Side-chain swaps in a nanobody against a Ktedonobacterales NIPSNAP domain

An arginine stands out at this site on a NIPSNAP domain-containing protein from Ktedonobacterales, a positive charge close to a cluster of helix glutamates. It belongs to a loop that also presents a proline, and a strand and two helical stretches complete the surface. Plausible as they may seem, all structures and binding effects described here come from computation, and none is measured.

Target: MIITHIQYTVRAEYAAENQKYIRRILEDLRTLGRTDIGSSIFVKEDGKTFLHFLFCEHEEAEQTFFQLGSLQAWRTALVESSPEVPLTAPTRLSVVGSTAKLL

Starting nanobody: QVQLQESGGGLVQAGGSLRLSCAASGRTDSIDVVAWFRQTPGKEREFVAAIYPAWEVTQYADSVKGRLTISRGNAKNTVSLQMNVLKPDDTAVYYCAAGRGDRYDEPDYWGQGTQVTVSS

In silico complex, binder last:
């Protein structure tokens, strides 16, 4: 399983727009109906720091995720919004454990 | 196995520009990050810039910020390094490197290098 984490902080006035882009990504993932791709996305209490977790069983599932037009739209809009803290370098994570299914 | 091939090096006058390209072939699905390093004789290789092509996240050494731009190339599996306002201190062999995960400072694959010479 491939697990990737990214984080960024948007301008406060962009936060609602950022959530709209995120919902489009999640809708596209649900429409794909794949069981080998999952994503969980969180915002901190500041309302503007976002954490994305991507779960893929294999590299082919990961490549399918990166081909989503909604992901590309989100990334383009984020860059144009001039975030307070830009998108971090992606971090690979290893599972220590989980009480719930990750996929 | 991944093979990396650099191109675009050469001689340029100070203040000039060059565009380096790195083409990857082989098992390119094993590459998460592509980076440029440079080396002058008698010194260690130093980090210049990195890109995570899937996320289009970039990182730069402080010494090159604002002058050098790393980006995905126009061709599949290529990365470009646009070099502007070149200085004699930028003279080096430039290496393309690639790896997995967040380890741009510990690449798994290296190209053969391309010479960049900046004359005063």
């Amino acid at each position: 399983m491939i697990i990737t984490h990214i984080q960024y902080t948007v301008r406060a006035e962009y936060a609602a727009e950022n959530q709209k882009y995120i919902r489009r990504i999640l809708e596209d993932l649900r429409t794909l109906g794949r069981t080998d791709i999952g994503s969980s996305i969180f915002v901190k209490e500041d309302g503007k720091t976002f954490l994305h977790f991507l779960f893929c069983e294999h590299e082919e599932a990961e490549q399918t995720f990166f081909q989503l037009g909604s992901l590309q739209a989100w990334r383009t809009a984020l860059v144009e919004s001039s975030p307070e803290v830009p998108l971090t370098a992606p971090t690979r994570l290893s599972v220590v454990g989980s009480t719930a299914k990750l996929l | 196995q991944v093979q990396l091939q650099e191109s675009g090096g050469g001689l340029v006058q100070a203040g000039g520009s060059l565009r380096l390209s790195c083409a990857a072939s082989g098992r390119t699905d094993s590459i998460d990050v592509v980076a440029w390093f440079r080396q002058t004789p008698g010194k260690e290789r130093e980090f210049v810039a990195a890109i995570y092509p899937a996320w289009e996240v970039t990182q730069y050494a402080d010494s090159v910020k604002g002058r050098l731009t790393i980006s995905r190339g126009n061709a599949k599996n290529t990365v470009s390094l646009q070099m502007n306002v070149l200085k004699p201190d930028d003279t080096a062999v430039y290496y393309c490197a690639a790896g997995r995960g967040d380890r741009y400072d510990e690449p798994d694959y290296w190209g053969q290098g391309t010479q960049v010479t900046v004359s005063s």

Residues are numbered sequentially along each chain, without an antibody numbering scheme. Each variant is built on and compared with the template, meaning the best design so far.

(1) D102L replaces a binder CDR3 aspartate that rests against target Thr91. The predicted interaction with the target is greatly weakened. No reliable pose emerges, so contacts cannot explain the loss, although a hydrophobic side chain may suit this polar end of the target loop poorly.

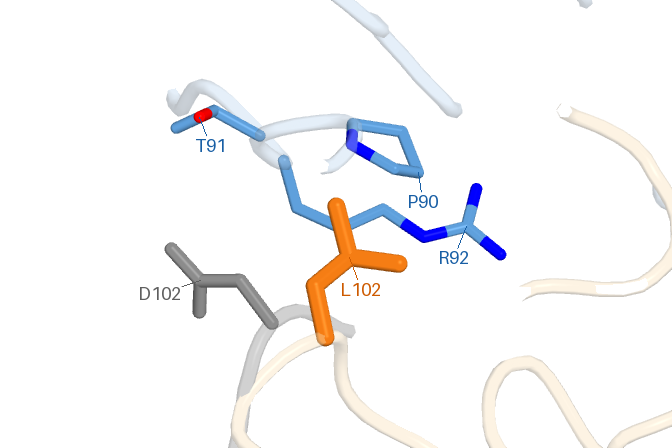
D102L laid onto the template's pose near target Pro90, Thr91 and Arg92, with the old side chain gray, the new one orange and target residues blue. Dashes in these pictures mark polar contacts in a single prediction; only those that persist from model to model count as bonds in the text.

(2) Y52K removes a binder CDR2 ring lying on target Ala89 and Pro90. This interface is predicted to bind far worse. The nanobody cannot be placed with confidence. A flexible, charged lysine is presumably a poor cover for two nonpolar residues.

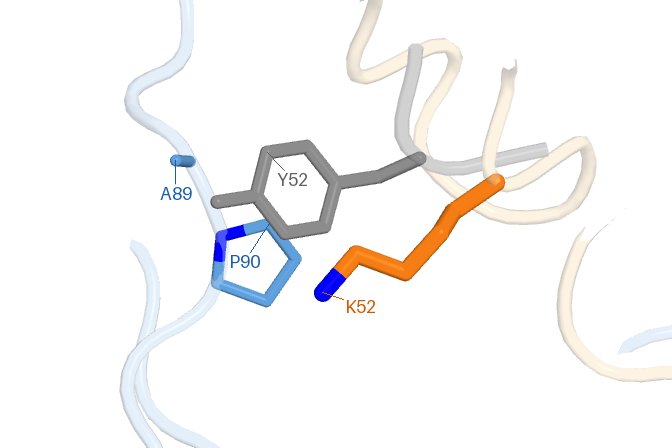
Y52K beside target Ala89 and Pro90.

(3) D32F changes a binder CDR1 aspartate that forms a salt bridge with target Arg92 but sits near the like charge of Glu62. The variant is predicted to be tighter and becomes the template. Phe32 packs against target Thr4, Pro90 and Arg92. Elsewhere, binder Asp102 gains a hydrogen bond to the Arg92 backbone and binder Asp29 meets target Glu59, while binder Arg100 loses its salt bridge to Glu59. Added packing and relief of repulsion probably outweigh the lost ion pairs.

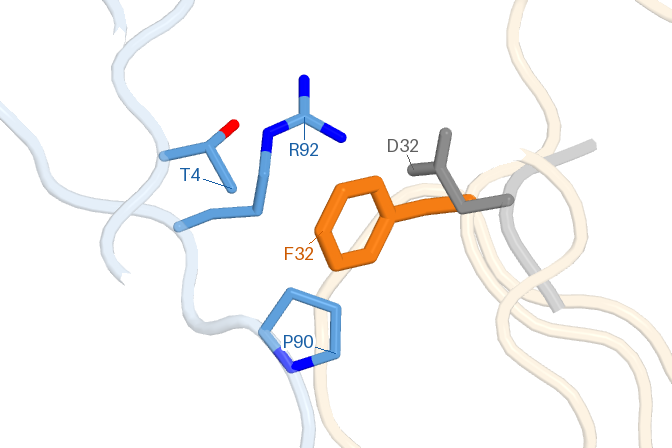
D32F with target Thr4, Pro90 and Arg92.

(4) R100L alters a binder CDR3 arginine that now contacts the target through a hydrogen bond from its own backbone to Arg92. Predicted affinity stays level, and the template is retained. Leu100 makes the same bond, which suggests that the side chain contributes little in this setting.

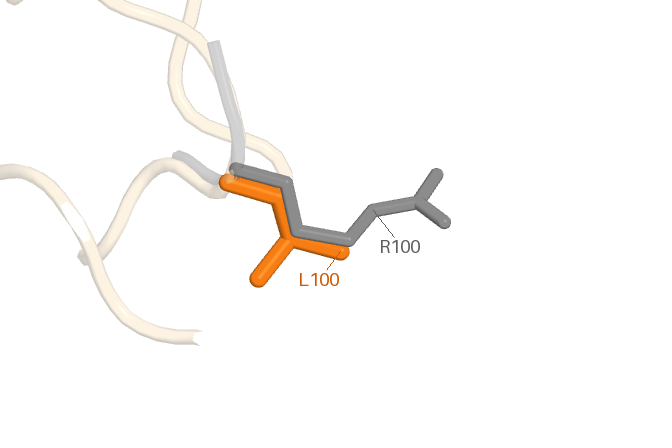
R100L, with no target residue near enough to be drawn.

(5) F32H puts a smaller, polar ring in place of the binder phenylalanine that touches target Thr4, Pro90 and Arg92. The modelled interaction is weakened. His32 still lies against Pro90 and Arg92, and hydrogen-bonds to Arg92 and the Pro90 backbone, but it loses Thr4. The new bonds apparently do not repay the loss of nonpolar contact.

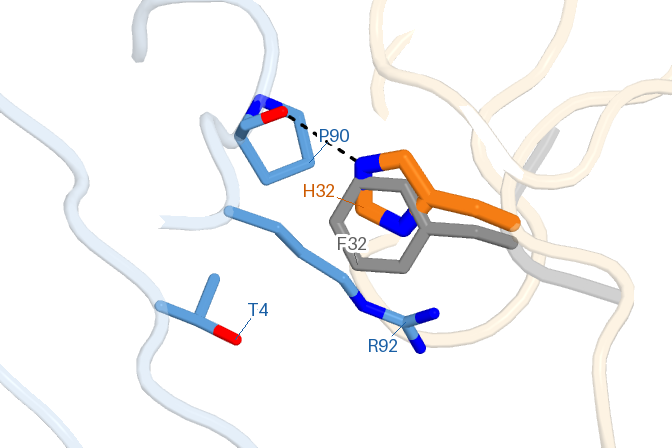
F32H among target Thr4, Pro90 and Arg92.

(6) F32E exchanges the same ring, with its contacts to target Thr4, Pro90 and Arg92, for an acid. The interface is expected to bind worse. Glu32 pairs with Arg92 and leans on it, but leaves Thr4 and Pro90 and approaches the negative Glu62. Binder Asp29 and Val57 also lose contact with target Glu59 and Pro90, respectively. The likely drawbacks are those of the original aspartate: repulsion and sparse packing.

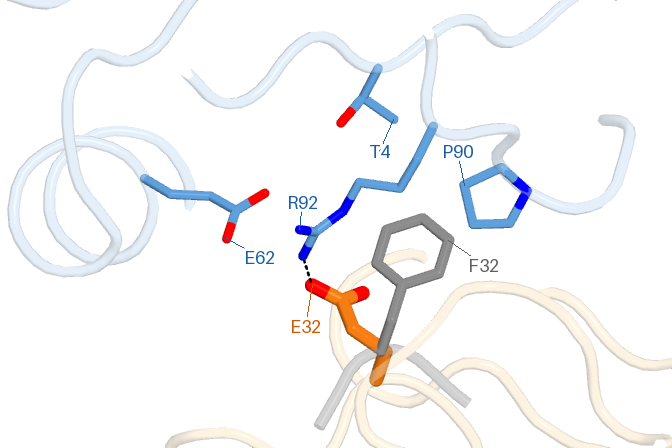
F32E with target Thr4, Glu62, Pro90 and Arg92.

(7) D102G deletes the binder side chain that now packs against target Thr91 and Arg92 and hydrogen-bonds to the Arg92 backbone. The prediction is a looser complex than the template. Gly102 only grazes Pro90 and Arg92, and the lost bond and packing probably account for the decline.

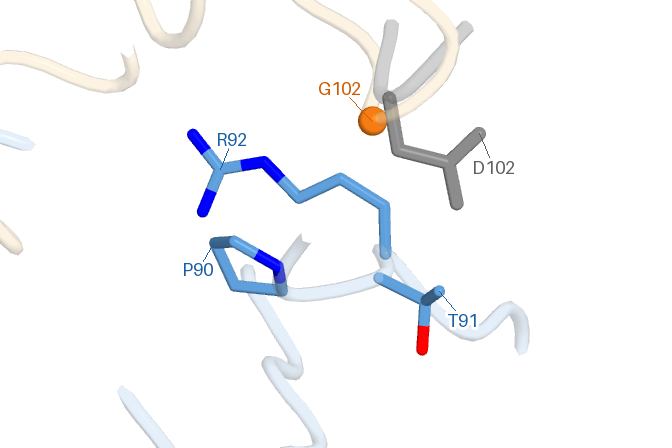
D102G near target Pro90, Thr91 and Arg92.

(8) W55K replaces a binder CDR2 tryptophan that covers target Thr4, Ile6, Phe66 and Pro90, while its backbone hydrogen-bonds to Arg75. Predicted affinity falls steeply. No dependable pose is obtained, but burying a charge in this largely hydrophobic patch would probably be costly.

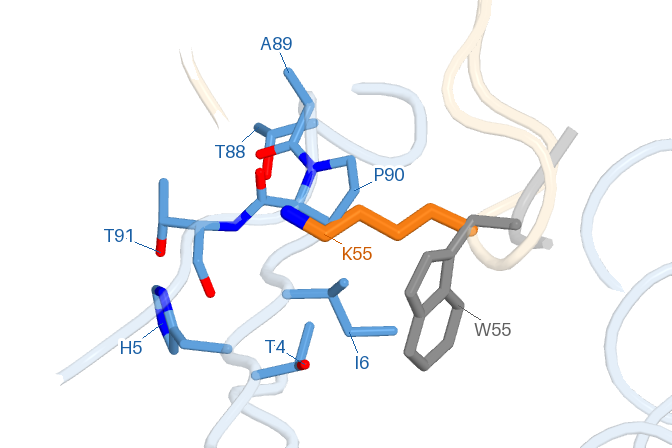
W55K laid onto the template's pose, with target residues including Thr4, Ile6 and Pro90.

(9) D102V substitutes a compact, branched hydrophobe for the binder aspartate held against target Thr91 and Arg92. The computed interaction is greatly weakened, and the binding pose is uncertain. Valine is close to aspartate in size, so the loss of polarity is a likelier cause than bulk.

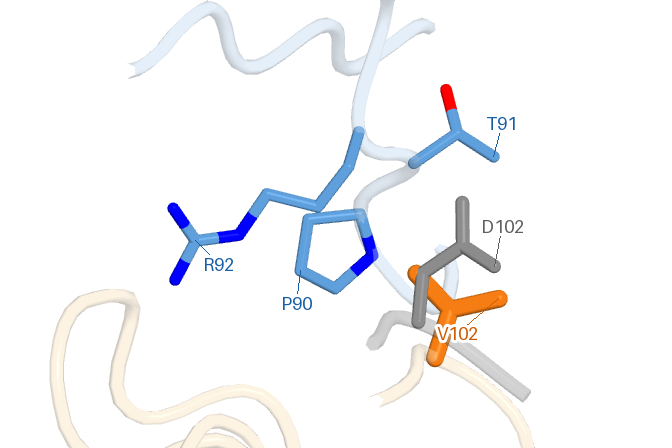
D102V beside target Pro90, Thr91 and Arg92.

(10) Y52F takes the hydroxyl off the binder ring that rests on target Ala89 and Pro90. The interface is predicted to bind about as well as before, and the template keeps Tyr52. Phe52 preserves both contacts. Taken with the lysine result, this suggests that the ring does the work.

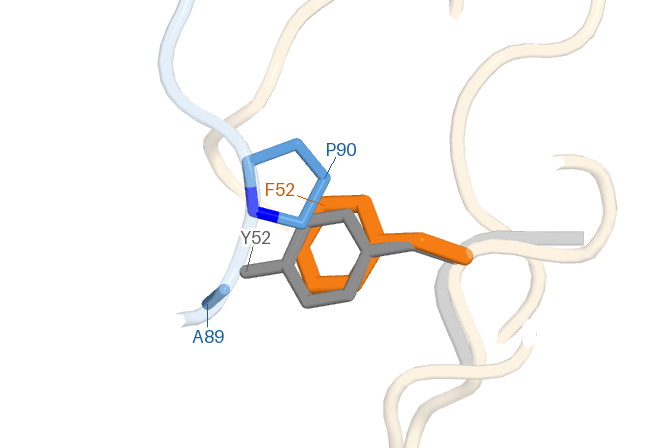
Y52F against target Ala89 and Pro90.

(11) D102W brings a large aromatic group to the spot where the binder aspartate meets target Thr91 and Arg92. The variant is predicted to be far looser and has no trustworthy pose. Like leucine and valine, tryptophan probably cannot reproduce the carboxylate's hydrogen bonding, and its bulk may add crowding.

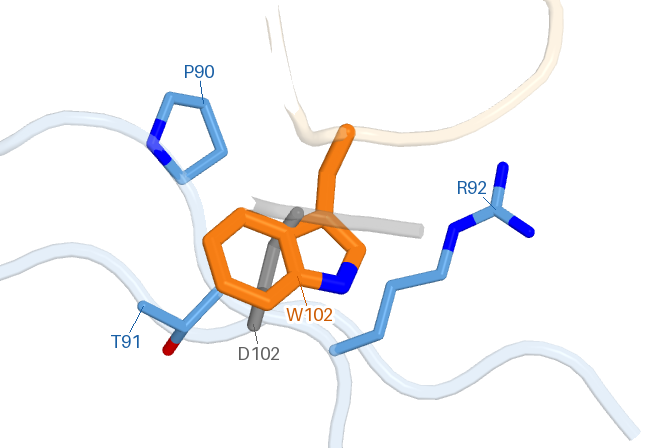
D102W with target Pro90, Thr91 and Arg92.

(12) W55A cuts the binder tryptophan spanning target Thr4, Ile6, Phe66 and Pro90 down to a methyl group. Computed affinity falls sharply. Ala55 touches only Pro90, and the backbone bond to target Arg75 disappears. Alanine seems too short to cover the hydrophobic patch.

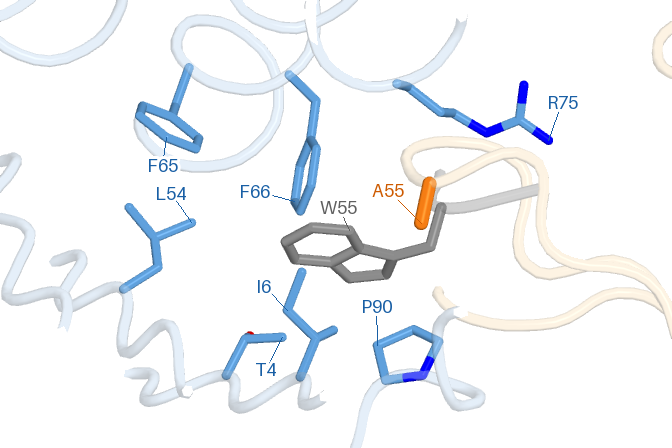
W55A with target residues including Thr4, Ile6, Phe66, Arg75 and Pro90.

(13) V57E introduces a charge at a binder CDR2 valine that currently lies against target Leu87 and Pro90. The predicted interaction is greatly weakened. Glu57 keeps both contacts and adds a salt bridge to target Arg75, so the contacts alone do not explain the result. Stripping water from a carboxylate beside nonpolar residues may cost more than the bridge returns.

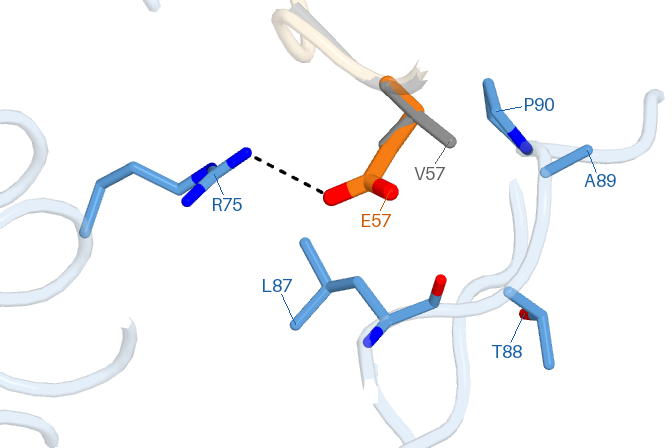
V57E with target Arg75, Leu87, Thr88, Ala89 and Pro90.

(14) D102R reverses the charge of the binder aspartate that touches target Thr91 and bonds to the Arg92 backbone. The modelled interface binds worse. Arg102 finds no lasting contact with the target. It probably cannot accept the hydrogen bond as aspartate would, and the positive Arg92 may repel it.

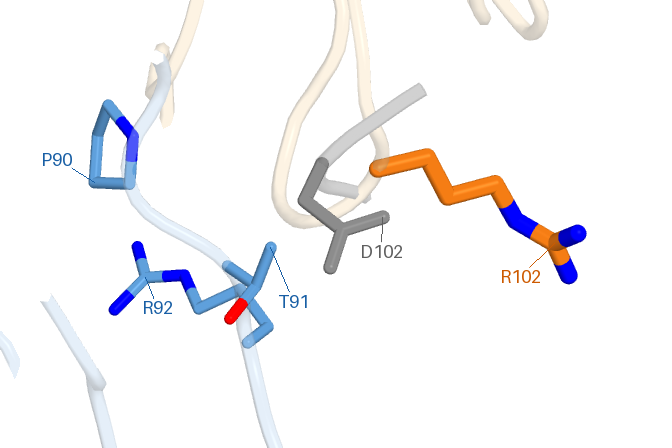
D102R near target Pro90, Thr91 and Arg92.

(15) V57F enlarges the binder valine that contacts target Leu87 and Pro90. The complex is predicted to be looser than the template. Phe57 extends along Leu87, Thr88, Ala89 and Pro90, while binder Asp29 loses contact with target Glu59. Broader packing does not help here, perhaps because the ring shifts how the nanobody sits.

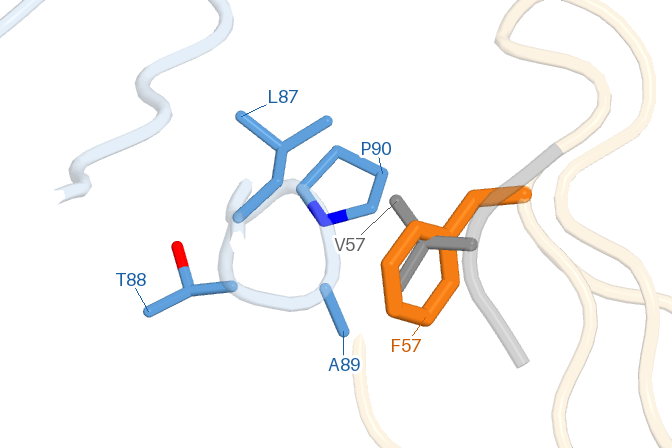
V57F along target Leu87, Thr88, Ala89 and Pro90.

(16) W55L places a medium-sized aliphatic side chain where the binder tryptophan covers target Thr4, Ile6, Phe66 and Pro90. Predicted affinity rises, and this variant becomes the template. Leu55 retains Ile6, Phe66 and the backbone bond to target Arg75. Binder Arg100 regains its salt bridge with target Glu59, binder Asp29 moves from Glu59 to Glu60, and binder Val57 leaves Leu87 and Pro90. Leucine plausibly covers the core of the patch while letting the interface settle more comfortably.

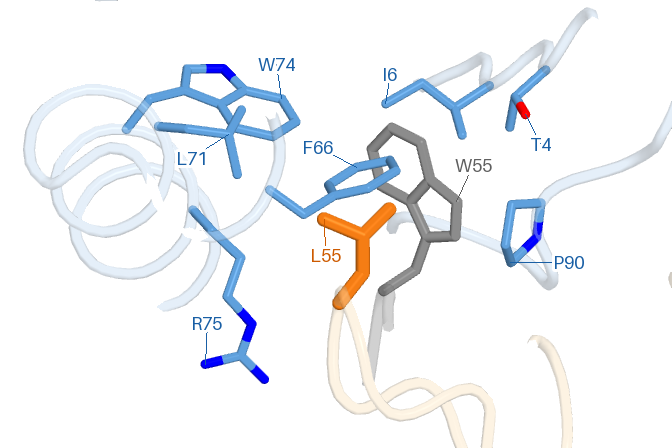
W55L with target residues including Ile6, Phe66, Arg75 and Pro90.

(17) F32E is now made alongside Leu55, where binder Phe32 touches target Thr4, Glu62, Pro90 and Arg92. The predicted interaction is greatly weakened. Glu32 again bridges to Arg92 and lies near the like charge of Glu62. Binder Arg27 and Arg100 both lose salt bridges to target Glu59, and binder Asp29 leaves Glu60 for an unfavorable approach to Glu59. Binder Leu55 gains contact with target Leu71 and Trp74, evidently without compensating. The extra acid seems to upset charge pairing along the glutamate cluster.

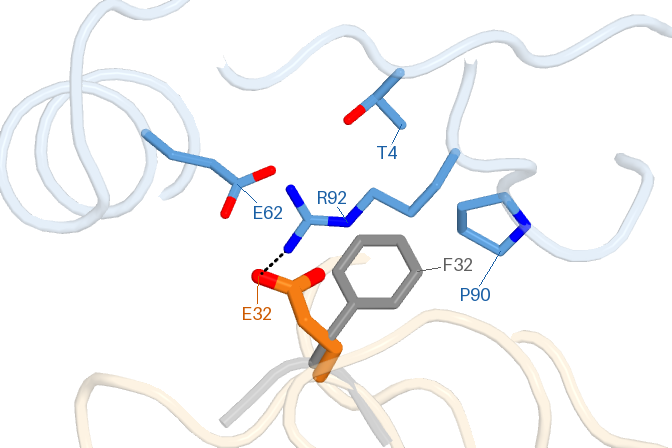
F32E beside target Thr4, Glu62, Pro90 and Arg92.

The best design overall is D32F/W55L. It is predicted to bind far better than the starting nanobody, and its interface is modelled with confidence.

Final nanobody: QVQLQESGGGLVQAGGSLRLSCAASGRTDSIFVVAWFRQTPGKEREFVAAIYPALEVTQYADSVKGRLTISRGNAKNTVSLQMNVLKPDDTAVYYCAAGRGDRYDEPDYWGQGTQVTVSS

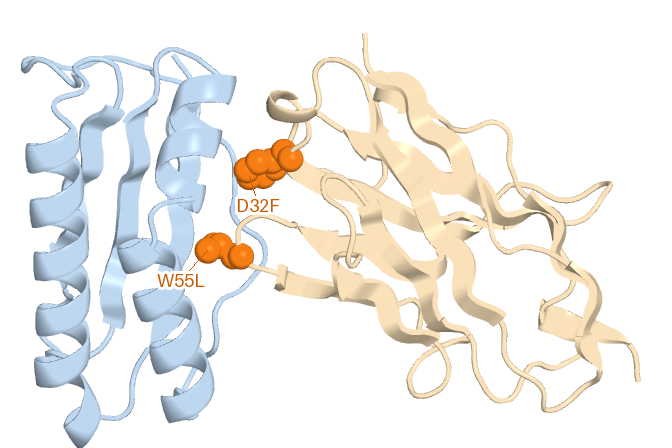
The whole final complex, with the target pale blue, the binder pale orange and the side chains that differ from the start as orange spheres.

For this target, the predictions favor nonpolar cover around Pro90 and over the Ile6 and Phe66 patch. Binder position 32 does best with phenylalanine against target Thr4, Pro90 and Arg92. Position 52 favors an aromatic ring on target Ala89 and Pro90, with or without a hydroxyl. Position 55 favors a substantial hydrophobe, with leucine ahead of tryptophan and alanine too small, while position 57 prefers a compact valine to a ring.

Among polar contacts, the predictions favor keeping binder Asp102 at target Thr91 and the Arg92 backbone, since every replacement tried fares worse and the hydrophobic ones fare worst. The final model also pairs binder Glu56 with target Arg75, and binder Arg27 and Arg100 with target Glu59. The first two of these binder residues are untested, and Arg100 tolerates leucine in a template that lacks its bridge. The swaps to avoid are lysine at 52 or 55 and an acid at 32 or 57, even where that acid can reach a target arginine.